The target is malonate decarboxylase acyl carrier protein.

Target sequence: MESFLFTHPATKSIDRPAHVGVVGSGDLEIILEPNDQATVEVSIRTHVTGHKATWEAVIKRFFEQHDIAANVKINDFGATPGMVAMRLAQAVEVSSYD

Starting antibody Fv, numbered sequentially along each chain: VH: QVQLQESGPGLVKPSETLSLTCTVSGFNIKYYDIHWVRQAPGKGLEWLGVILTKGTKIYNTPFTSRLTISVDTSKNQFSLKLSSVTAADTAVYYCARYSSNALLHWGQGTLVTVSS VL: EIVLTQSPDFQSVTPKEKVTITCRASQSIRYNLHWYQQKPDQSPKLLIKHASQLQSGIPSRFSGSGSGTDFTLTINSLEAEDAATYYCQQEHGVPLTFGQGTKLEIK

Here is the predicted structure of the unmutated complex.
């Protein structure tokens, strides 16, 4: 199991906490919580080691296109980068009121 | 057993809206993502988009202004609408359930022809 | 978006021969590639996921290999029923994309 932290500038808060995904093979769990900072802070725990550069690229690409200030916890069980992007988009949407 | 079945109008006139349904059975639709893929006659497969659990939708870039994907959980139905169609939208349309890290279960497909 | 280029587009093949189909990605996708088989008038059928993992119920004559940008689907001893179009598909990035297809026909 590997853990690491990524931070990206952000300006827009989320409306509510979000919890999406499952702790199962080939998927991931994502928790978003509001923060009082001008950043998104992404903490990642992954079951699959050796992919730090891929995680950094996926996270950077996503948050360059999605301006949210939040604490993001990711618990990964072998999701593909495409699945990571989809679950992040889901989490951001769930964190917004209609 | 997992089943998906597309149904639609067969023929749609240019500039109108194409509407399809995907009726599913054999699984709880709350727990699975449903993708839509099309295939123009004699051509390859083109990913249109996905509706994720809890209703989040992600569309392939060329379709973001014309495509709507939705779900009616009470009817076990997923729907696709594509507005302002042209002959280029003539294709077999598939719905597919994501499971085990891939598009494992596919419907039989339904052909939609766009013609005046 | 990630472009997948298959080779060849079409191949006429003899039963019992070994057939190799390639898929090249426009950027590294590590092992995030799947192979599908589509017979005429049928929906796609998953053969291999994650480059090399044979799907349950698929004959062992099918195998996949590769990582990064270059991937191969191999049919070790072709059967007549293997005449179909084969597609690679990546799940490294959104949108999901397919190769253009490789059509195999029996001589």
């Amino acid at each position: 199991m590997e853990s690491f932290l990524f931070t990206h500038p952000a300006t827009k808060s989320i409306d509510r906490p979000a919890h999406v995904g499952v702790v199962g093979s080939g998927d991931l769990e994502i928790i978003l919580e509001p923060n009082d900072q001008a950043t998104v802070e992404v903490s990642i725990r992954t079951h699959v080691t050796g992919h730090k550069a891929t995680w950094e690229a996926v996270i950077k690409r996503f948050f360059e296109q999605h301006d949210i200030a939040a604490n993001v916890k990711i618990n990964d069980f072998g999701a593909t980068p495409g699945m990571v992007a989809m679950r992040l988009a889901q989490a951001v949407e769930v964190s917004s009121y209609d | 057993q997992v089943q998906l079945q597309e149904s639609g109008p067969g023929l749609v006139k240019p500039s109108e809206t194409l509407s399809l349904t995907c009726t599913v059975s054999g699984f709880n639709i709350k727990y699975y993502d449903i993708h839509w893929v099309r295939q123009a006659p004699g051509k390859g497969l083109e990913w249109l988009g996905v509706i994720l659990t809890k209703g989040t939708k992600i569309y392939n870039t060329p379709f973001t202004s014309r495509l709507t994907i939705s779900v009616d959980t009470s009817k076990n139905q997923f729907s696709l609408k594509l507005s302002s169609v042209t002959a280029a939208d003539t294709a077999v349309y598939y719905c597919a359930r994501y499971s085990s890290n891939a598009l494992l279960h596919w419907g039989q497909g339904t052909l939609v022809t766009v013609s005046s | 978006e990630i472009v997948l280029t298959q080779s060849p587009d079409f191949q006429s093949v003899t039963p019992k021969e070994k057939v190799t189909i390639t898929c090249r990605a426009s950027q590294s996708i590590r092992y995030n590639l799947h192979w599908y088989q589509q017979k005429p008038d049928q929906s796609p059928k998953l053969l291999i996921k994650h480059a090399s993992q044979l799907q349950s119920g698929i004959p062992s004559r099918f195998s996949g290999s590769g990582s990064g940008t270059d991937f191969t689907l191999t049919i070790n001893s072709l059967e007549a029923e293997d005449a179909a179009t084969y597609y690679c598909q990546q799940e490294h990035g959104v949108p999901l994309t397919f190769g253009q297809g490789t059509k195999l026909e029996i001589k």

All structures and binding outcomes here are computer predictions, not measurements.

## VH Leu52Phe

The first mutant put phenylalanine in place of VH Leu52, which lay against target Met86 and Gln90. It scored below the parent sequence. No reliable binding pose emerged, though one possibility is that the ring was too bulky for this helix surface.

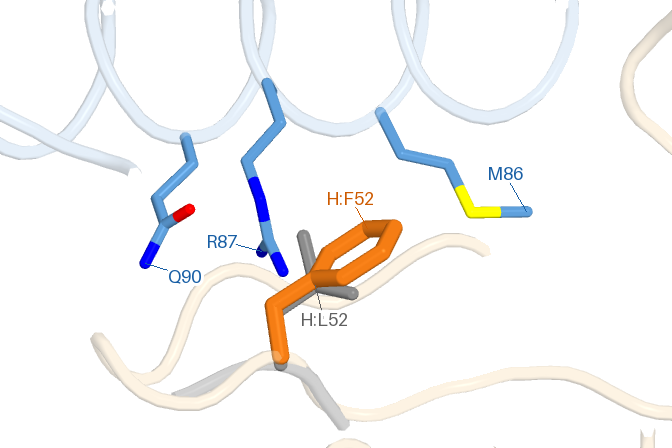
VH Leu52Phe is overlaid on the parent pose, with the old side chain gray, the new one orange, and target Met86, Arg87 and Gln90 blue. Each close-up shows one of several predicted models, with close polar atoms joined by dashes; the description keeps to bonds found in a majority of the models.

## VH Thr56Glu

VH Thr56, changed here to glutamate, touched target Gln90 and Glu93 and hydrogen-bonded to the latter. Predicted affinity fell sharply. The mutant could not be placed with confidence, but repulsion from target Glu93 is a plausible cause.

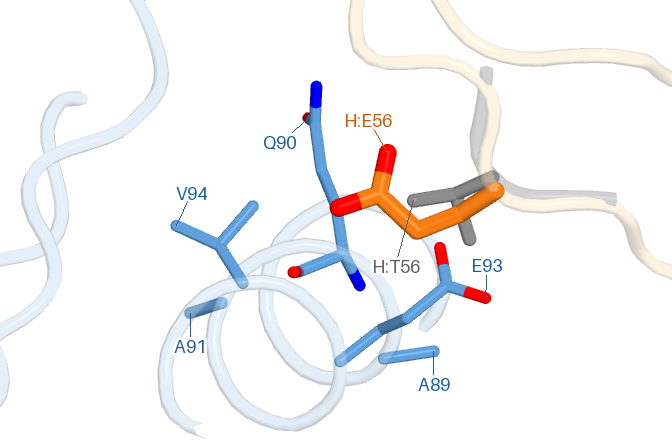
VH Thr56Glu is overlaid on the parent pose near target Gln90 and Glu93.

## VH Asp33Asn

This mutation replaced VH Asp33, which formed a salt bridge with target Arg87, with asparagine. Predicted binding was far weaker, and the pose was uncertain. Asparagine is nearly the same size but neutral, which suggests that the charge mattered.

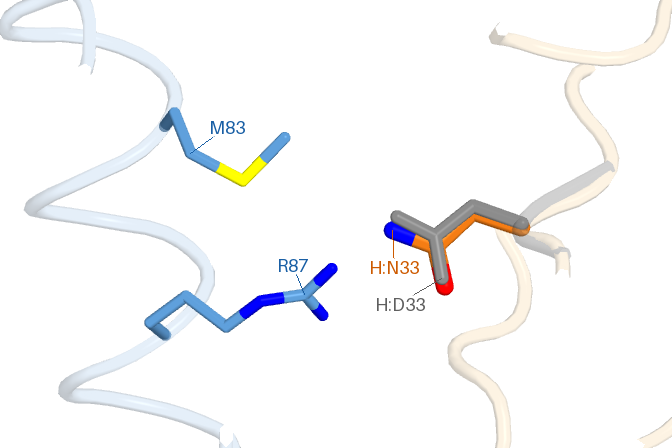
VH Asp33Asn is shown on the parent pose with target Met83 and Arg87.

## VH Asn101Leu/VL Gly93Ser

Before these mutations, VH Asn101 rested on target Gly26 and hydrogen-bonded to its backbone, while VL Gly93 only grazed target Gly82. The double mutant came out far behind in the prediction, with no dependable pose. Leucine's side chain cannot hydrogen-bond, and serine may have crowded CDR-L3, but neither effect was isolated.

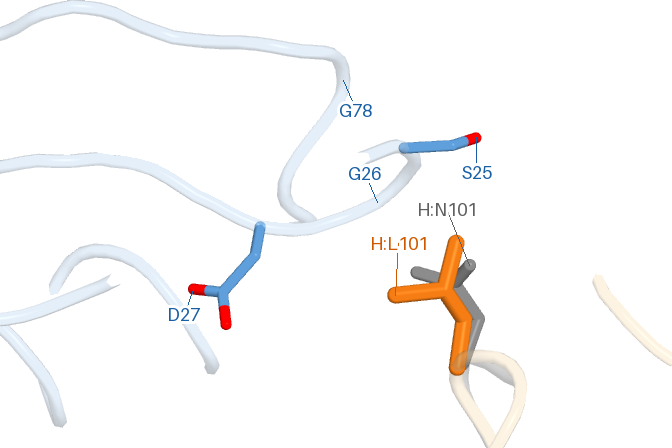
VH Asn101Leu is laid onto the parent pose near target Gly26, Asp27 and Gly78.

## VH Asp33Ile

Isoleucine was tried in place of VH Asp33, the salt-bridge partner of target Arg87. The mutant scored far below the parent sequence, still the starting design. Its pose was unresolved, but a hydrophobic side chain presumably left the arginine without a countercharge.

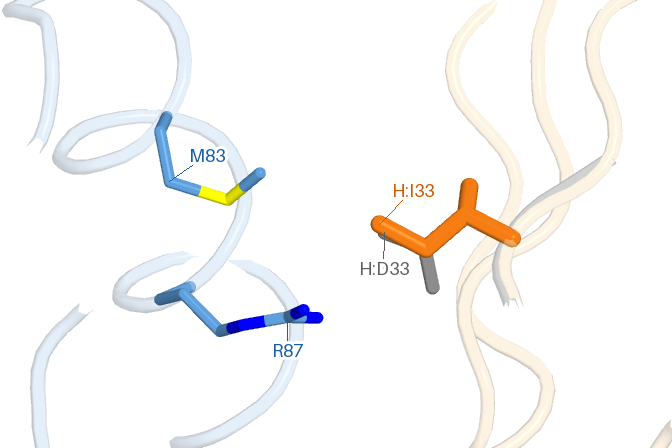
VH Asp33Ile is shown on the parent pose beside target Met83 and Arg87.

## VH Ile58Met/VL Glu91Asp

This pair altered VH Ile58, which touched target Met86, and VL Glu91, which packed against and hydrogen-bonded to target Thr80 and shared a backbone hydrogen bond with target Gly82. Predicted affinity was essentially unchanged, and neither mutation was kept. Both new residues preserved those contacts, which may explain the tie. Added packing of VH Trp47 on target Met86 and VL Asn32 on target Pro81 brought no net gain.

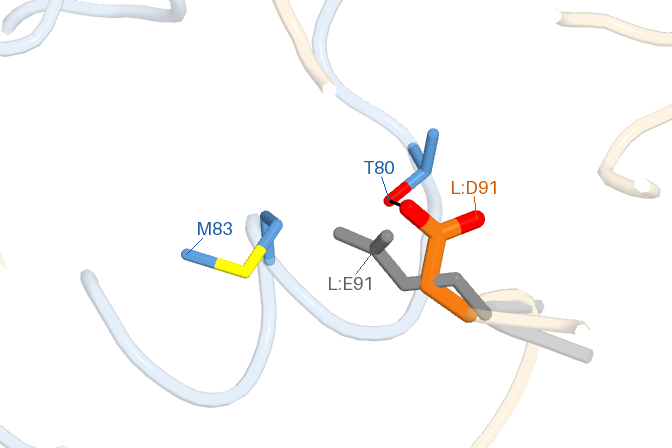
VL Glu91Asp is shown with target Thr80 and Met83.

## VL Arg30Asp

Aspartate replaced VL Arg30, a CDR-L1 residue that leaned on target His51 and hydrogen-bonded to it. Predicted affinity rose, and this mutant became the parent sequence. The aspartate kept a hydrogen bond to His51 without the packing, while VH Tyr32 now met target Gly24 and VL Asn32 met target Pro81. A short hydrogen-bond acceptor may have suited the histidine and let neighboring loops settle closer.

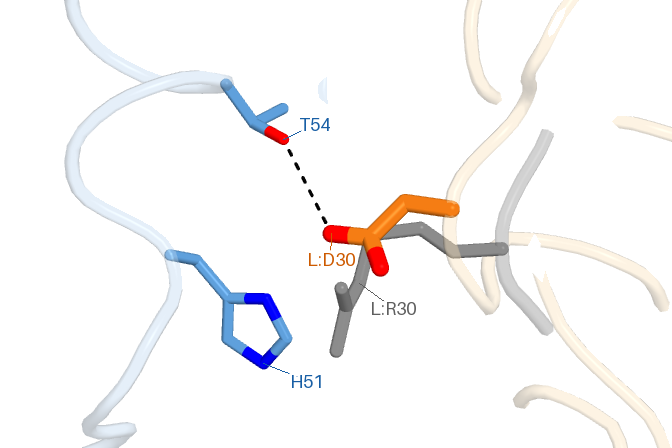
VL Arg30Asp appears beside target His51 and Thr54.

## VH Tyr98Leu

In CDR-H3, VH Tyr98 sat against target Met83 and was changed to leucine. Predicted binding was much weaker. There was no trustworthy pose to inspect, but aromatic rings pair well with methionine, and the smaller leucine probably could not replace that contact.

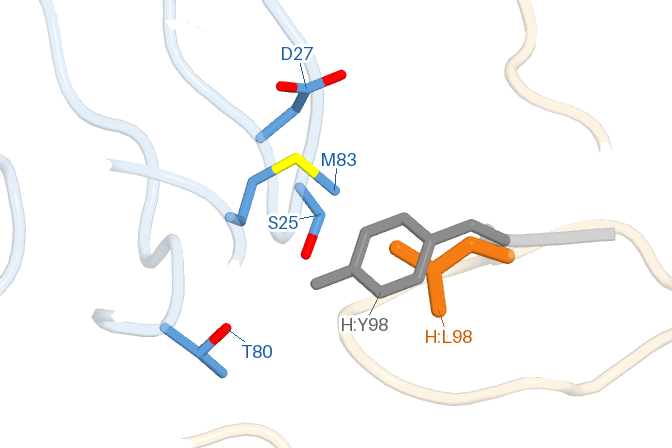
VH Tyr98Leu is shown among target Ser25, Asp27, Thr80 and Met83.

## VH Tyr31Lys/VL His92Tyr

Of the residues mutated here, VH Tyr31 touched target Val23, and VL His92 lay on target Pro81 with a backbone hydrogen bond to target Gly82. The mutant came out far ahead in the prediction, and both mutations were carried forward.

VH Lys31 made no lasting target contact. VL Tyr92 kept the histidine's interactions, added packing on target Thr54, and hydrogen-bonded through its backbone to target Arg61. A closer fit of CDR-L3 is one possible explanation, but neither mutation was tested alone, so the credit belongs to the pair.

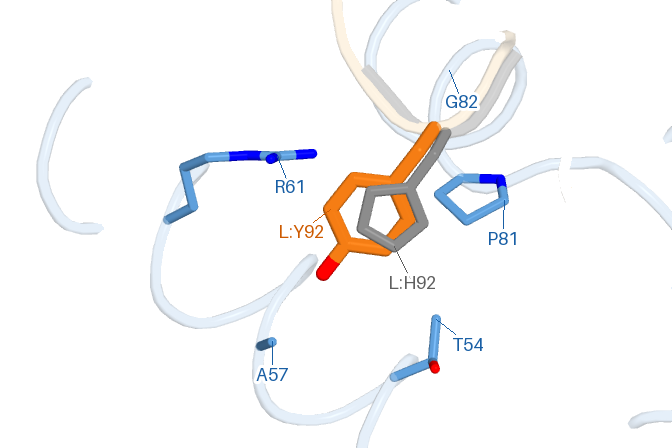
VL His92Tyr is shown with target Thr54, Arg61, Pro81 and Gly82.

## VH Asp33Tyr

This mutant exchanged VH Asp33, still paired with target Arg87, for tyrosine. Predicted affinity fell steeply. The tyrosine hydrogen-bonded to target Asp27 and Arg87 and packed against Met83 and Arg87. Elsewhere, VH Thr53 and VH Asn101 gained contacts, but VL Glu91 lost its backbone hydrogen bond to target Thr80. The added neutral contacts apparently could not replace the salt bridge.

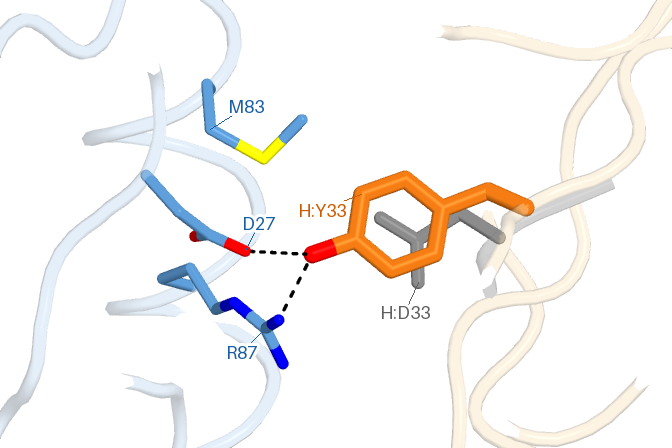
VH Asp33Tyr appears with target Asp27, Met83 and Arg87.

## VL Leu96Phe

VL Leu96, which touched target Met86 from CDR-L3, became phenylalanine. The mutant scored above the parent sequence and replaced it. The ring reached target Gly82 and Met83 as well as Met86, probably covering this nonpolar stretch of helix more fully.

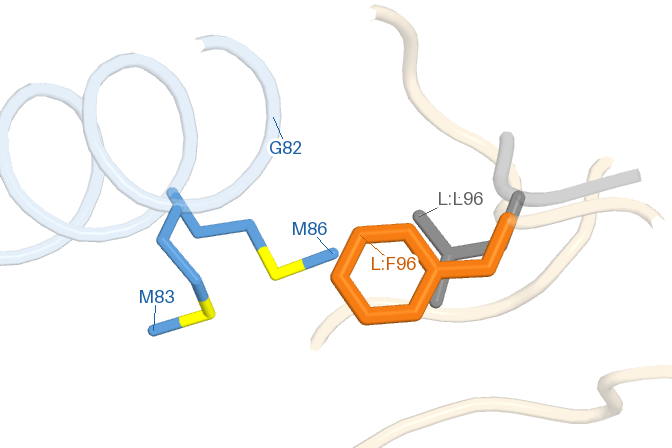
VL Leu96Phe is shown against target Gly82, Met83 and Met86.

## VH Tyr98Leu in the updated parent sequence

Leucine again replaced VH Tyr98, whose ring still rested on target Met83. Predicted binding was weaker, though the loss was smaller than before. This time a pose was available, and leucine hardly reached the methionine, supporting the idea that the position needed a larger side chain.

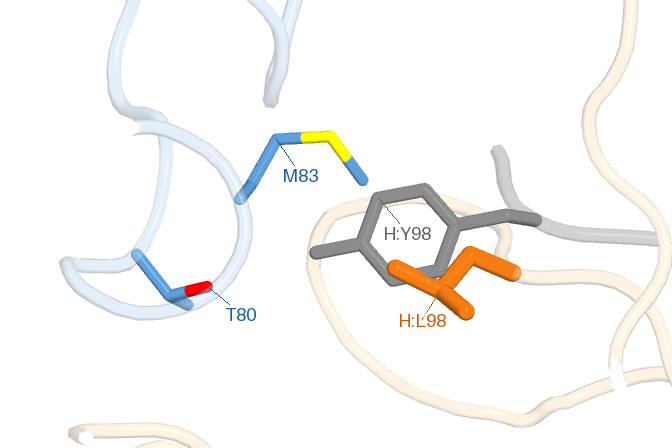
VH Tyr98Leu appears beside target Thr80 and Met83.

## VL Phe96Tyr

This mutation added a hydroxyl to VL Phe96, which covered target Gly82, Met83 and Met86. The mutant came out behind in the prediction. Tyrosine lost the Met83 contact, and VL Glu91 lost its backbone hydrogen bond to target Thr80, although VH His35 and VL Tyr92 gained packing. The polar hydroxyl may have fitted poorly on this patch and shifted the ring.

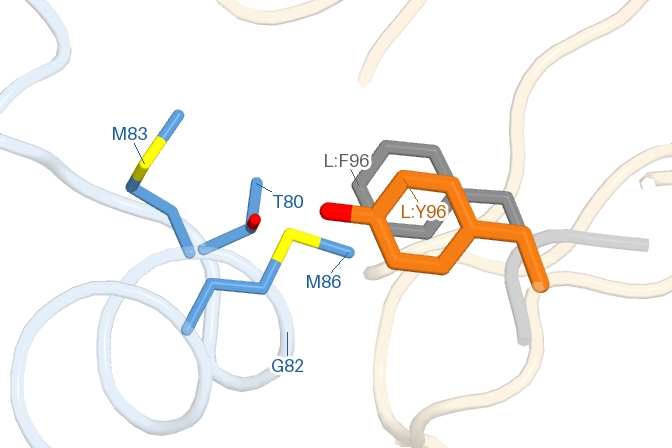
VL Phe96Tyr is shown with target Thr80, Gly82, Met83 and Met86.

## VH Thr53His

Histidine replaced VH Thr53, which hydrogen-bonded to target Gln90 through both backbone and side chain. The mutant scored about level with the parent sequence and was not adopted. Histidine kept only the backbone bond to Gln90, but touched target Val20 and bonded to the backbone of target Gly21, seemingly an even trade.

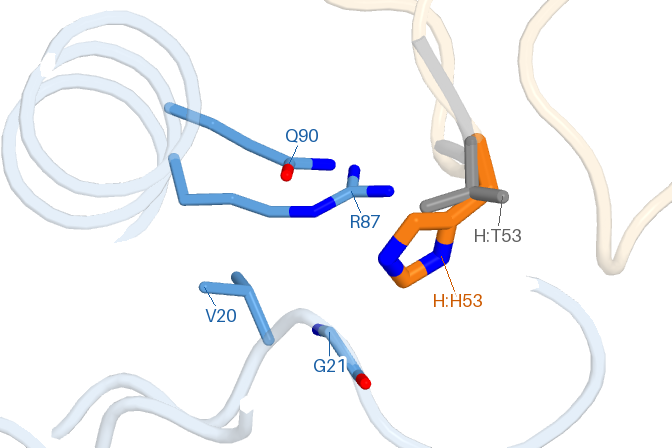
VH Thr53His appears near target Val20, Gly21 and Gln90.

## VL Glu91Asp

VL Glu91, which held target Thr80 and the backbone of target Gly82, was now shortened to aspartate on its own. Predicted affinity fell. Its contacts all persisted, and VH Tyr98 gained a hydrogen bond to target Thr80, so the contacts do not explain the loss. The earlier tie involved both a second mutation and a different parent sequence.

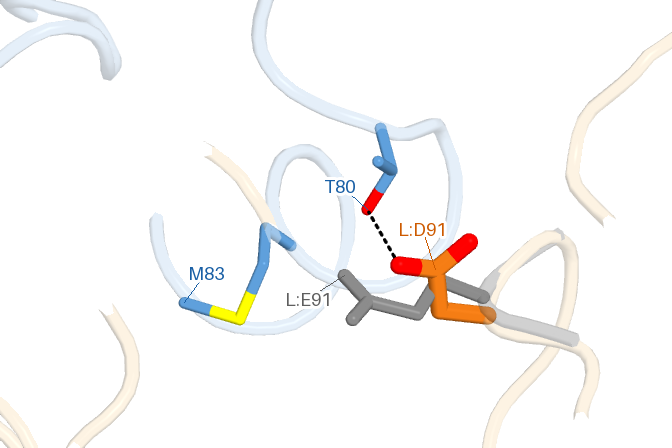
VL Glu91Asp is drawn next to target Thr80 and Met83.

## VH Lys54Leu

VH Lys54, mutated here to leucine, only brushed target His19 and Gln90 in the parent sequence. Predicted binding hardly moved, and lysine stayed. Leucine made similarly faint contact with target Val20, Gln90 and Val94, suggesting that the position contributed little.

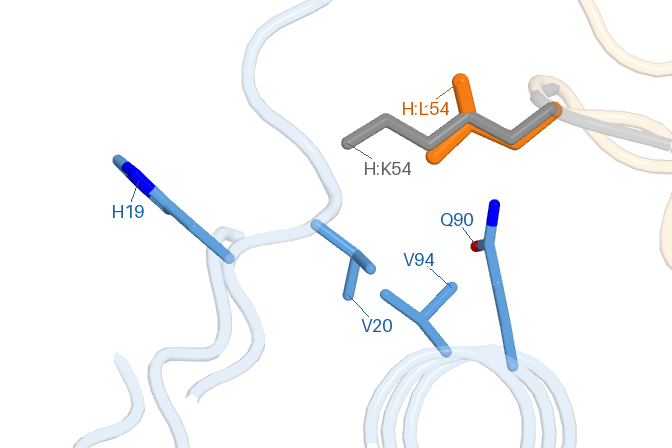
VH Lys54Leu is shown near target His19, Val20, Gln90 and Val94.

## VH Asp33Glu

Glutamate took the place of VH Asp33 opposite its salt-bridge partner, target Arg87. Predicted affinity held steady, so aspartate was retained. Glutamate formed the same bridge. Taken with the asparagine, isoleucine and tyrosine mutants, this suggests that negative charge mattered more than exact length.

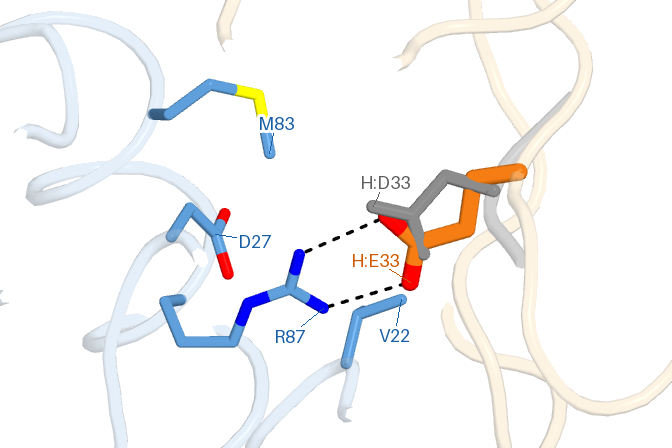
VH Asp33Glu appears with target Val22, Asp27, Met83 and Arg87.

## The best design and what the predictions favor

The best design carried VH Tyr31Lys and VL Arg30Asp/His92Tyr/Leu96Phe. Its interface was modelled with confidence, and its predicted binding was far stronger than that of the starting design.

Final sequence: VH: QVQLQESGPGLVKPSETLSLTCTVSGFNIKKYDIHWVRQAPGKGLEWLGVILTKGTKIYNTPFTSRLTISVDTSKNQFSLKLSSVTAADTAVYYCARYSSNALLHWGQGTLVTVSS VL: EIVLTQSPDFQSVTPKEKVTITCRASQSIDYNLHWYQQKPDQSPKLLIKHASQLQSGIPSRFSGSGSGTDFTLTINSLEAEDAATYYCQQEYGVPFTFGQGTKLEIK

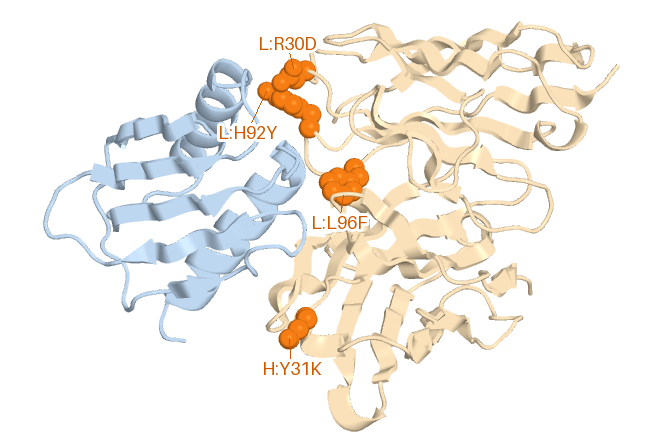
The whole final complex is shown with the target pale blue, the binder pale orange, and side chains that differ from the start as orange spheres.

Against this target, the predictions favor an acidic residue at VH 33 facing target Arg87, next to nonpolar cover for target Gly82, Met83 and Met86. Tyrosine at VH 98, phenylalanine at VL 96 and leucine at VH 52 were preferred for that cover, joined in the model by VH Trp47, VH Ile58 and VL Val94.

Around this core, they favor polar partners: VL Asp30 for target His51, VL Glu91 for target Thr80, and VH Thr56 for target Glu93. VL Tyr92 on target Pro81 and VH Asn101 against the target's loops also belong to the favored interface, though their evidence came only from double mutants. VH 53 and 54 tolerated the mutations tried.

The predictions argue against a neutral residue at VH 33, glutamate at VH 56, phenylalanine at VH 52, leucine at VH 98, and a hydroxyl on the ring at VL 96.